A three-helix minibinder against a GntR family regulator

The surface this binder covers is largely helical and hydrophobic, with charged residues around its margins. It belongs to a GntR family transcriptional regulator from Bacillus mycoides, and is formed mostly by the C-terminal end of the chain shown, with a small patch from an earlier helix.

Target sequence: MRIDFKFNIPIYIQITEFIKNQITSGYLKPGDKLASVRELEDQLQVSSNTIQHAFRELEKEDIIIISRGRGRYVTNNLDKISRLCKTRERELVSSFINGMEDLGFVKEEIFSTTLSFVKGNL

Starting binder, 67 residues: MLSPRRREYLQEGFSRLLERLFASLSPDGAAEVFYLLARELFGADNDEDIEEFYELAEEAYEEYERQ

Here is the predicted structure of the unmutated complex.
């Protein structure tokens, strides 16, 4: 398992995004135990301090819960998970549409080409 | 009608959207992205076109996932 870390974004932020993606994709379910700091060190080739920093940020957002002596778990608060998913959904839509409009495409062009691409892959 | 170069740019952009969908959202979340995309592109007053786009996109997503 690997992340292609970008140089212009702090690594701990990219780790928080990686974990959030596991949650929003359904790979990590509510109440699931996260990989330990040691396991993530080995998987991602990142220092323990960086991983702990990422975990602290996720804890501040109430996305993960620490259970002393047992590790870290995905929250059981389904409303928080739902909001995380909706934020991701809106980010993807905005990023795509804004990116295409910045290149000079109008919405009709975006729609017709997207639909043609979808049909072509069926 | 788009030029071949501009069409290629837009197709690449949509392919990247699909990659991010598969990496970051469940099938239910991907369906929501397609619904939101249709609403943004057609506007709220075009319910029939929104539903048609949503159904086609969902079929394509399911087919793409099976590959």
């Amino acid at each position: 398992m690997r992340i292609d870390f970008k140089f212009n974004i702090p690594i701990y932020i990219q780790i928080t995004e990686f974990i959030k993606n596991q949650i929003t994709s359904g790979y990590l379910k509510p109440g699931d135990k996260l990989a330990s700091v040691r396991e993530l060190e080995d998987q991602l080739q990142v220092s323990s301090n960086t991983i702990q920093h990422a975990f602290r940020e996720l804890e501040k957002e109430d996305i993960i819960i620490i259970s002393r002596g047992r590790g870290r778990y995905v929250t059981n608060n389904l409303d928080k998970i739902s909001r995380l998913c909706k934020t991701r959904e809106r980010e993807l839509v905005s990023s795509f549409i804004n990116g295409m409009e910045d290149l000079g495409f109008v919405k009709e062009e975006i729609f017709s080409t997207t639909l043609s691409f979808v049909k072509g892959n069926l | 009608m788009l030029s071949p170069r501009r069409r290629e740019y837009l197709q690449e952009g949509f392919s990247r959207l699909l990659e991010r969908l598969f990496a970051s959202l469940s099938p239910d979340g991907a369906a929501e992205v397609f619904y939101l995309l249709a609403r943004e592109l057609f506007g709220a007053d075009n319910d029939e076109d929104i539903e048609e786009f949503y159904e086609l996109a969902e079929e394509a997503y399911e087919e793409y996932e099976r590959q």

All structures and effects on binding here come from a predictive model, not from laboratory measurement. Each step makes one or more swaps in the running best, which at first is the starting binder. Swapped residues always belong to the binder.

1. E32W changes a glutamate in helix 2 that rests against target E89, bringing two negative charges together. By the model's reckoning, the variant is a weaker binder than the running best, and it is dropped. The complex has no reliable predicted arrangement, so the tryptophan's contacts are unknown. Removing the like charge is apparently not enough if a bulky ring takes its place.

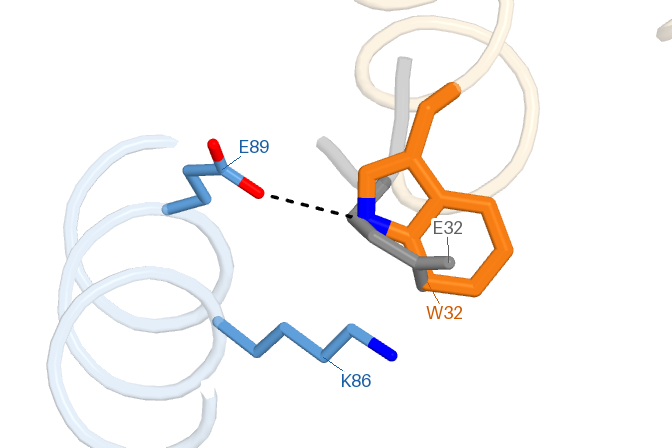
E32W beside target K86 and E89, with the old side chain gray, the new one orange and target residues blue. Dashes in these pictures mark polar contacts in a single prediction; the text follows the consensus of the predictions, so the two can differ.

2. E40Q and L41Y in helix 2 come with L56M in helix 3. E40 touches target I97 and forms a salt bridge with K107; L41 lies among target I97, K107, I110 and F111; L56 meets target L115 and K119. What these swaps do to predicted binding is weaken it, and none is kept. The model cannot place this variant with confidence. The missing charge at 40 or crowding at 41 could be responsible.

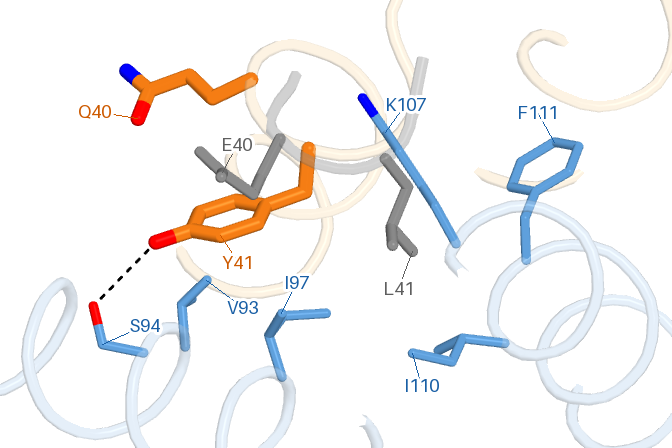
L41Y and E40Q with target I97, K107, I110 and F111.

3. R6L and L10M alter helix 1, and E59D helix 3. R6 lies on target F105 and pairs with E109, L10 sits among target M100, F105, I110 and T113, and E59 touches target L122. The predicted verdict is a large loss, and the set is discarded. The binding geometry becomes uncertain. Leucine cannot make the arginine's salt bridge, a plausible cost, though the three swaps cannot be separated.

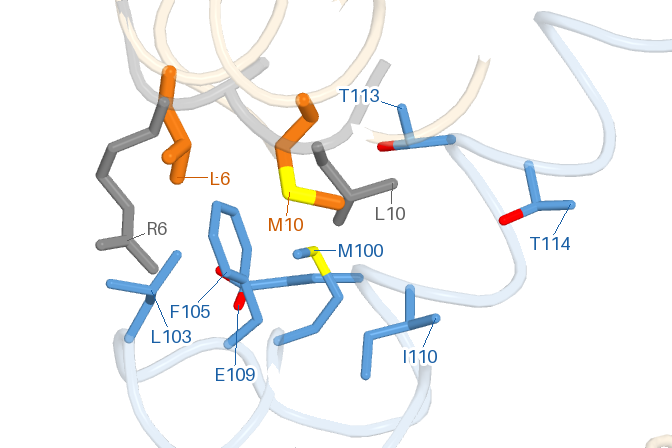
L10M and R6L near target M100, F105, E109 and I110, with the variant laid onto the earlier design's pose.

4. L37M, L41Y and A60H are made together. In helix 2, L37 touches target F96 and I97, and L41 lies in the patch around target I110 and F111; in helix 3, A60 touches target V118. For binding to the target, the trio is predicted to be harmful, so the starting binder stays. No dependable pose emerges. L41Y is shared with step 2, suggesting that tyrosine is too large or polar here, but it is not tested alone.

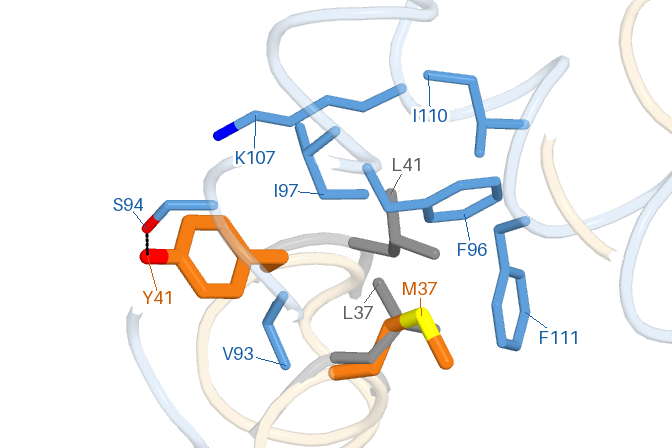
L41Y and L37M with target F96, I97, I110 and F111.

5. L10F replaces the helix 1 leucine that sits among target M100, F105, I110 and T113. Adding it should make binding tighter, according to the model, and the variant becomes the running best. The ring keeps those neighbors and also reaches target F96 and T114. It probably fills a hydrophobic pocket that leucine only partly occupies, outweighing the loss of binder R7's hydrogen bond to target S116.

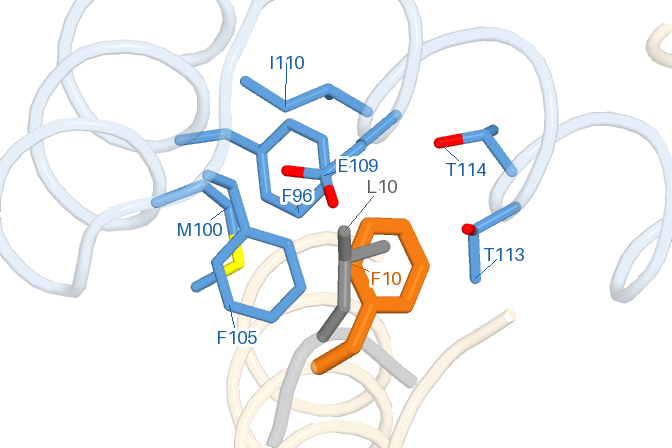
L10F among target F96, M100, F105, I110, T113 and T114.

6. A60L enlarges a helix 3 alanine that now touches target V118 and L122. By the model's reckoning, the variant is about as good a binder as the running best, and it is not adopted. Leucine meets the same two residues, so this edge of the site seems to accept extra bulk without rewarding it.

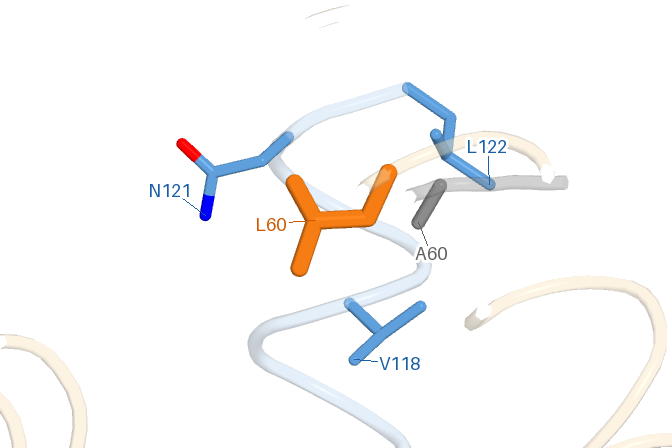
A60L beside target V118, N121 and L122.

7. E32R, A60L and Y64H are combined. E32 faces the like charge of target E89, A60 touches target V118 and L122, and Y64 in helix 3 has no lasting contact. Their computed effect is to strengthen binding, and all three are carried forward. R32 forms a salt bridge with target E89, L60 keeps the alanine's partners, and H64 remains uninvolved. Turning repulsion into attraction is the likeliest reason, since A60L alone changes little, but E32R is not isolated.

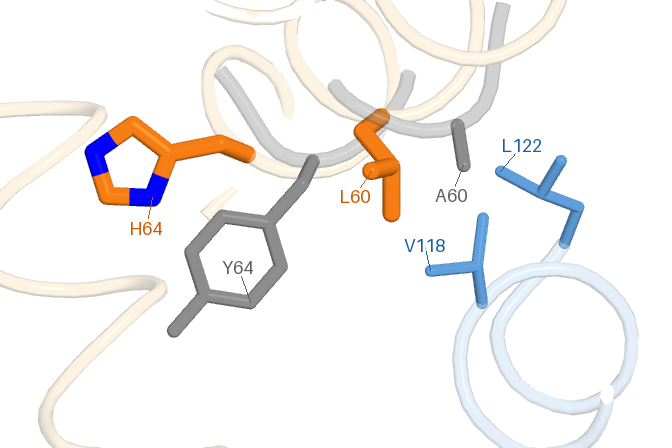
A60L and Y64H near target V118 and L122, with the old binder laid onto the new pose.

8. R6F replaces the helix 1 arginine that lies on target F105 and forms a salt bridge with E109. The model's verdict is a large loss, and arginine stays. Phenylalanine still touches target F105 but cannot pair with the glutamate, and binder R7 loses contact with target F117. As step 3 also suggests, this position seems to need charge as well as a surface for packing.

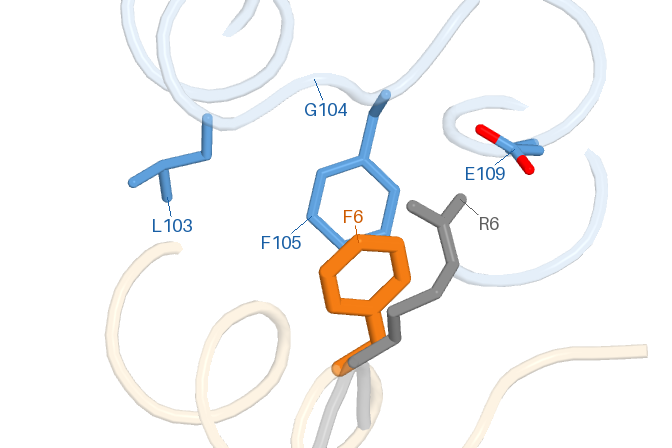
R6F with target L103, G104, F105 and E109.

9. S24A at the end of helix 1 is paired with E58R in helix 3. S24 touches target N21 and makes backbone hydrogen bonds with T24 and S25; E58 has no persistent partner. For binding, the pair is computed to be harmful, and it is set aside. A24 preserves the serine's interactions and R58 engages nothing steadily, so the contacts do not explain the loss.

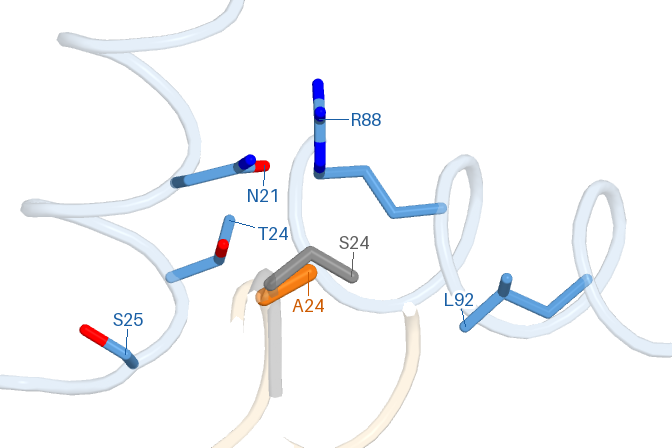
S24A near target N21, T24 and S25.

10. Q11E puts a charge on a helix 1 glutamine that lies against target F117. The model expects this swap to make binding weaker, and it is not retained. E11 still touches the ring, but binder R7 loses target F117 and binder F10 loses target I110, while a few contacts form elsewhere. A carboxylate, costly to strip of water, probably suits an aromatic neighbor less well than a neutral amide.

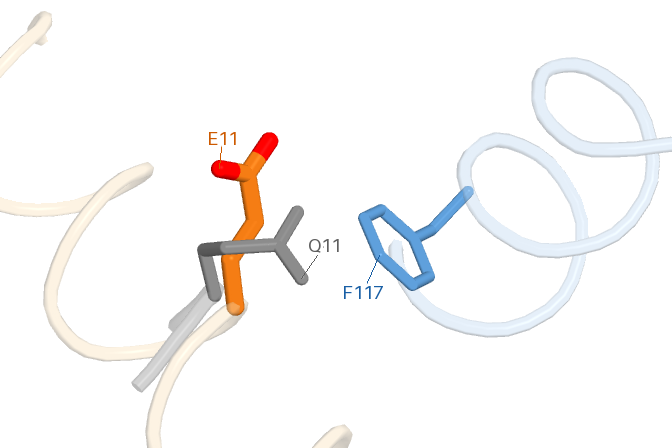
Q11E against target F117.

11. R20K, L25M and A38K span helix 1, the following loop and helix 2. R20 touches target L92 and hydrogen-bonds to S95, L25 meets target E89 and L92, and A38 touches target F111. By the model's reckoning, the variant binds more weakly, leaving the running best unchanged. K20 lacks the hydrogen bond, M25 adds target R88, and K38 brings a charge beside target F111, while binder E59 and L60 lose target L122. Either lysine could contribute to the loss.

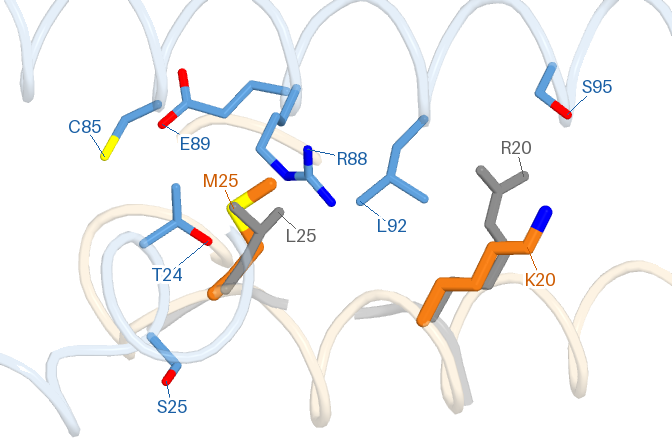
L25M and R20K with target R88, E89, L92 and S95.

12. L18M in helix 1 accompanies E59S in helix 3. L18 only grazes target N121, and E59 touches target L122. What the pair does to modelled binding is strengthen it, and both swaps enter the running best. M18 brushes target V118, and S59 keeps the contact with target L122. These small differences give no clear explanation, though removing an acid near the target's C-terminus may help.

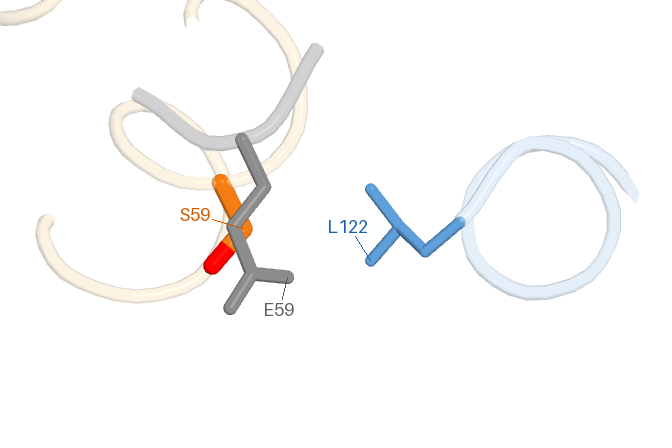
E59S beside target L122.

13. Q11E returns, this time with S59R. Q11 lies on target F117, and S59 on target L122. The computed verdict is a large loss, and neither is kept. Both new residues retain those partners, but binder R7 again loses target F117, and binder R6 loses a hydrogen bond to the backbone of target G104. Salt bridges gained with target K107 and K119 apparently do not compensate. Given step 10, Q11E is the main suspect.

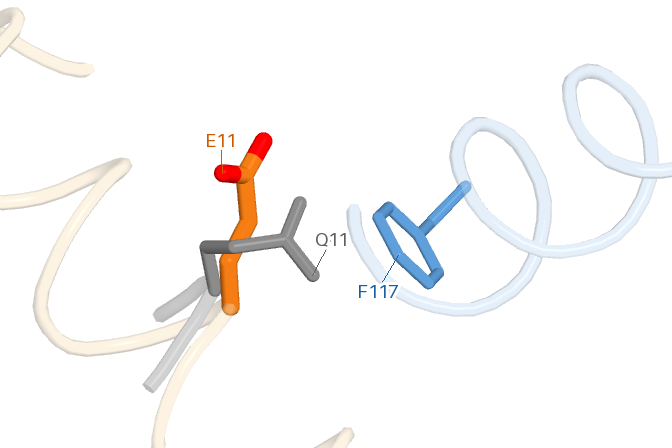
Q11E and its neighbor, target F117.

14. A23E is combined with S59R. A23, late in helix 1, skims target N21 and S25, while S59 touches target L122. For binding, the pair is predicted to be inconsequential, and the running best stands. The contacts are unchanged, so both peripheral positions seem able to hold a long, charged side chain. This also points toward Q11E as the trouble in step 13.

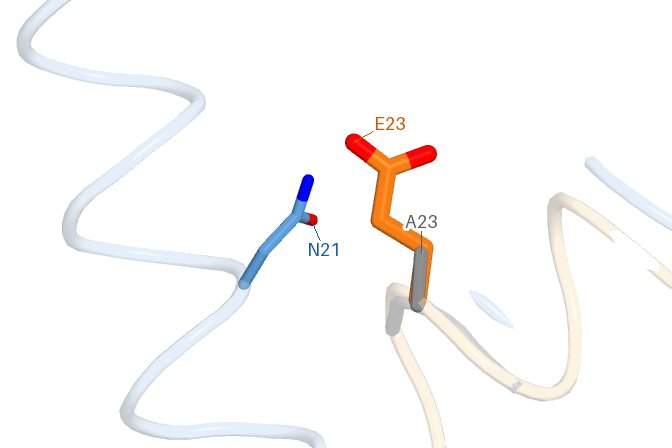
A23E near target N21.

15. L17F and S24A both lie in helix 1. L17 touches target F96, and S24 touches target N21 while bonding through the backbone to T24 and S25. Adding these swaps should leave binding about the same, in the model's estimate, and they are not taken up. F17 additionally reaches target L92; A24 loses target N21 but keeps the hydrogen bonds, which need no serine hydroxyl. Both swaps may be harmless, or their effects may cancel.

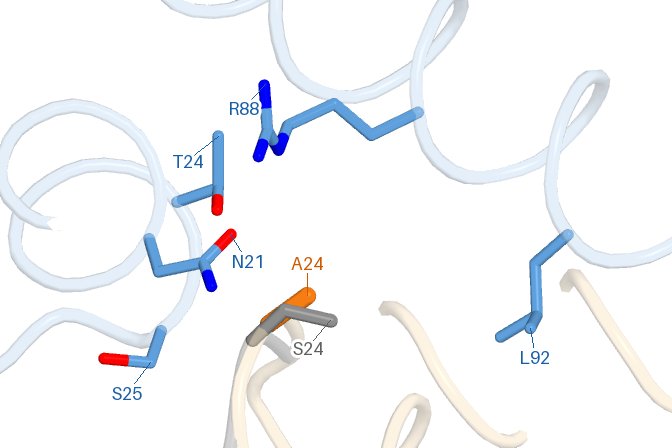
S24A with target N21, T24, S25, R88 and L92.

16. S24A is next paired with A38L. S24 holds the patch at target N21, T24 and S25, and A38 in helix 2 touches target F111. By the model's reckoning, the variant is a much weaker binder, and it is dropped. A24 keeps its backbone bonds. L38 still meets target F111, but binder L37 and F53 both lose that ring. Since S24A is tolerated in step 15, crowding by leucine is the likelier cause, consistent with the loss accompanying A38K.

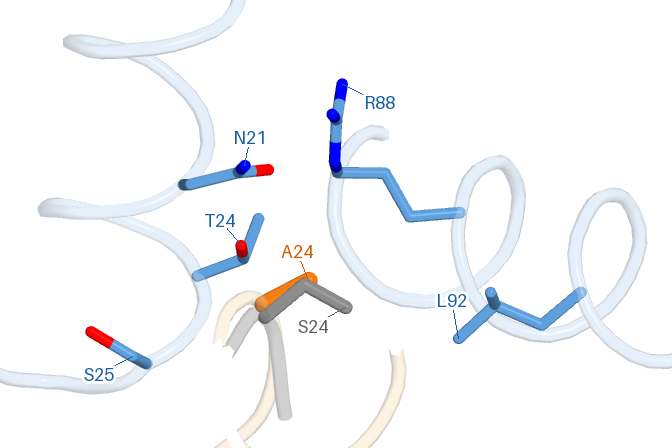
S24A beside target N21, T24 and S25.

17. L2P joins A23E and S24A. L2, in the N-terminal loop, touches target F105; A23 skims target N21 and S25; S24 touches target N21 and bonds to T24 and S25. The predicted effect is to weaken binding, and the set is left behind. P2 has no stable contact, E23 stays peripheral, and A24 keeps the backbone bonds but loses target N21. Uncovering target F105 may be the cost, as the other two swaps each appear in a neutral variant.

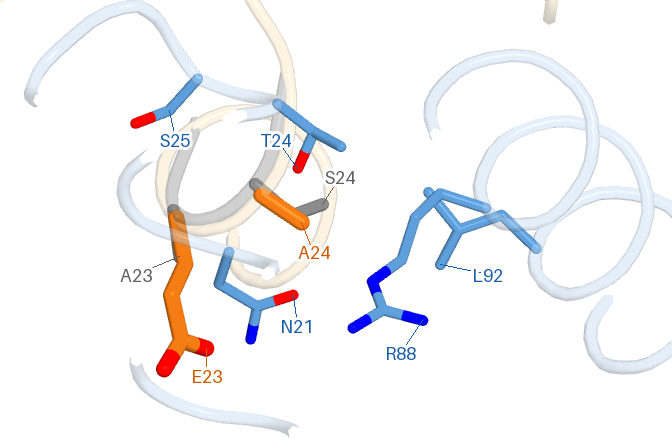
S24A and A23E near target N21, T24 and S25.

18. Q11H and R32K alter the glutamine on target F117 and the arginine paired with target E89. The predicted verdict is a large loss, and neither is adopted. H11 still touches the ring, and K32 touches the glutamate without forming a salt bridge. Binder R6 and R7 also lose their respective contacts with target G104 and F117. Arginine's longer reach may matter at 32, but either swap could be responsible.

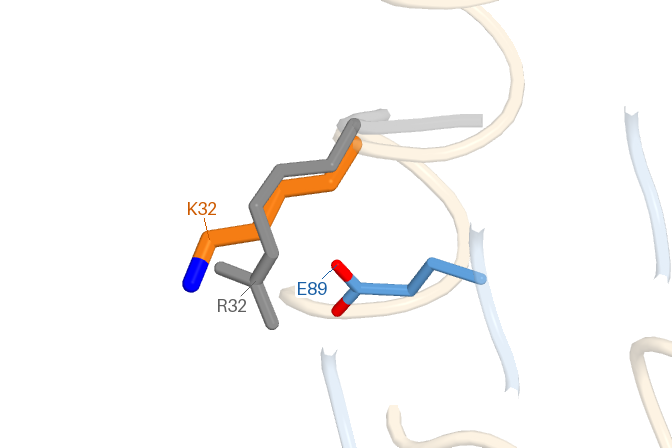
R32K beside target E89.

The best design overall is that of step 12, carrying L10F, L18M, E32R, E59S, A60L and Y64H. It has a confidently modelled interface and is predicted to bind far better than the starting binder.

Final sequence: MLSPRRREYFQEGFSRLMERLFASLSPDGAARVFYLLARELFGADNDEDIEEFYELAESLYEEHERQ

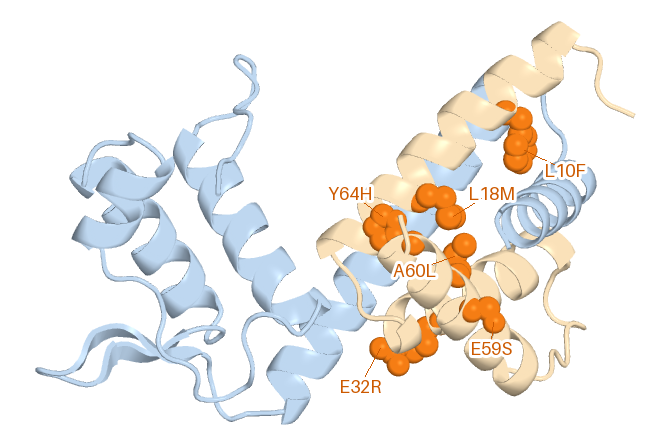
The final complex, with the target pale blue, the binder pale orange and side chains that differ from the start as orange spheres.

The predictions favor a well-filled hydrophobic center with matched charges at its edges. Phenylalanine at binder position 10 suits the pocket around target F96, M100, F105 and I110. Binder F14, never varied, covers target F117 and V118, while L37 and L41 lie against target I97 and F111, probably with a need for small alanine at 38. Arginine at 6 pairs with target E109, and arginine at 32 with target E89. Neutral glutamine is preferred at 11, beside target F117. Less certainly, L2 and R20 are worth keeping, whereas binder positions 23, 59 and 60 allow some variety.

The predictions argue most directly against phenylalanine at 6, glutamate at 11 and tryptophan at 32. Tyrosine at 41, larger residues at 38, proline at 2, histidine at 11 and lysine at 32 are also suspect, though each is seen only alongside other swaps.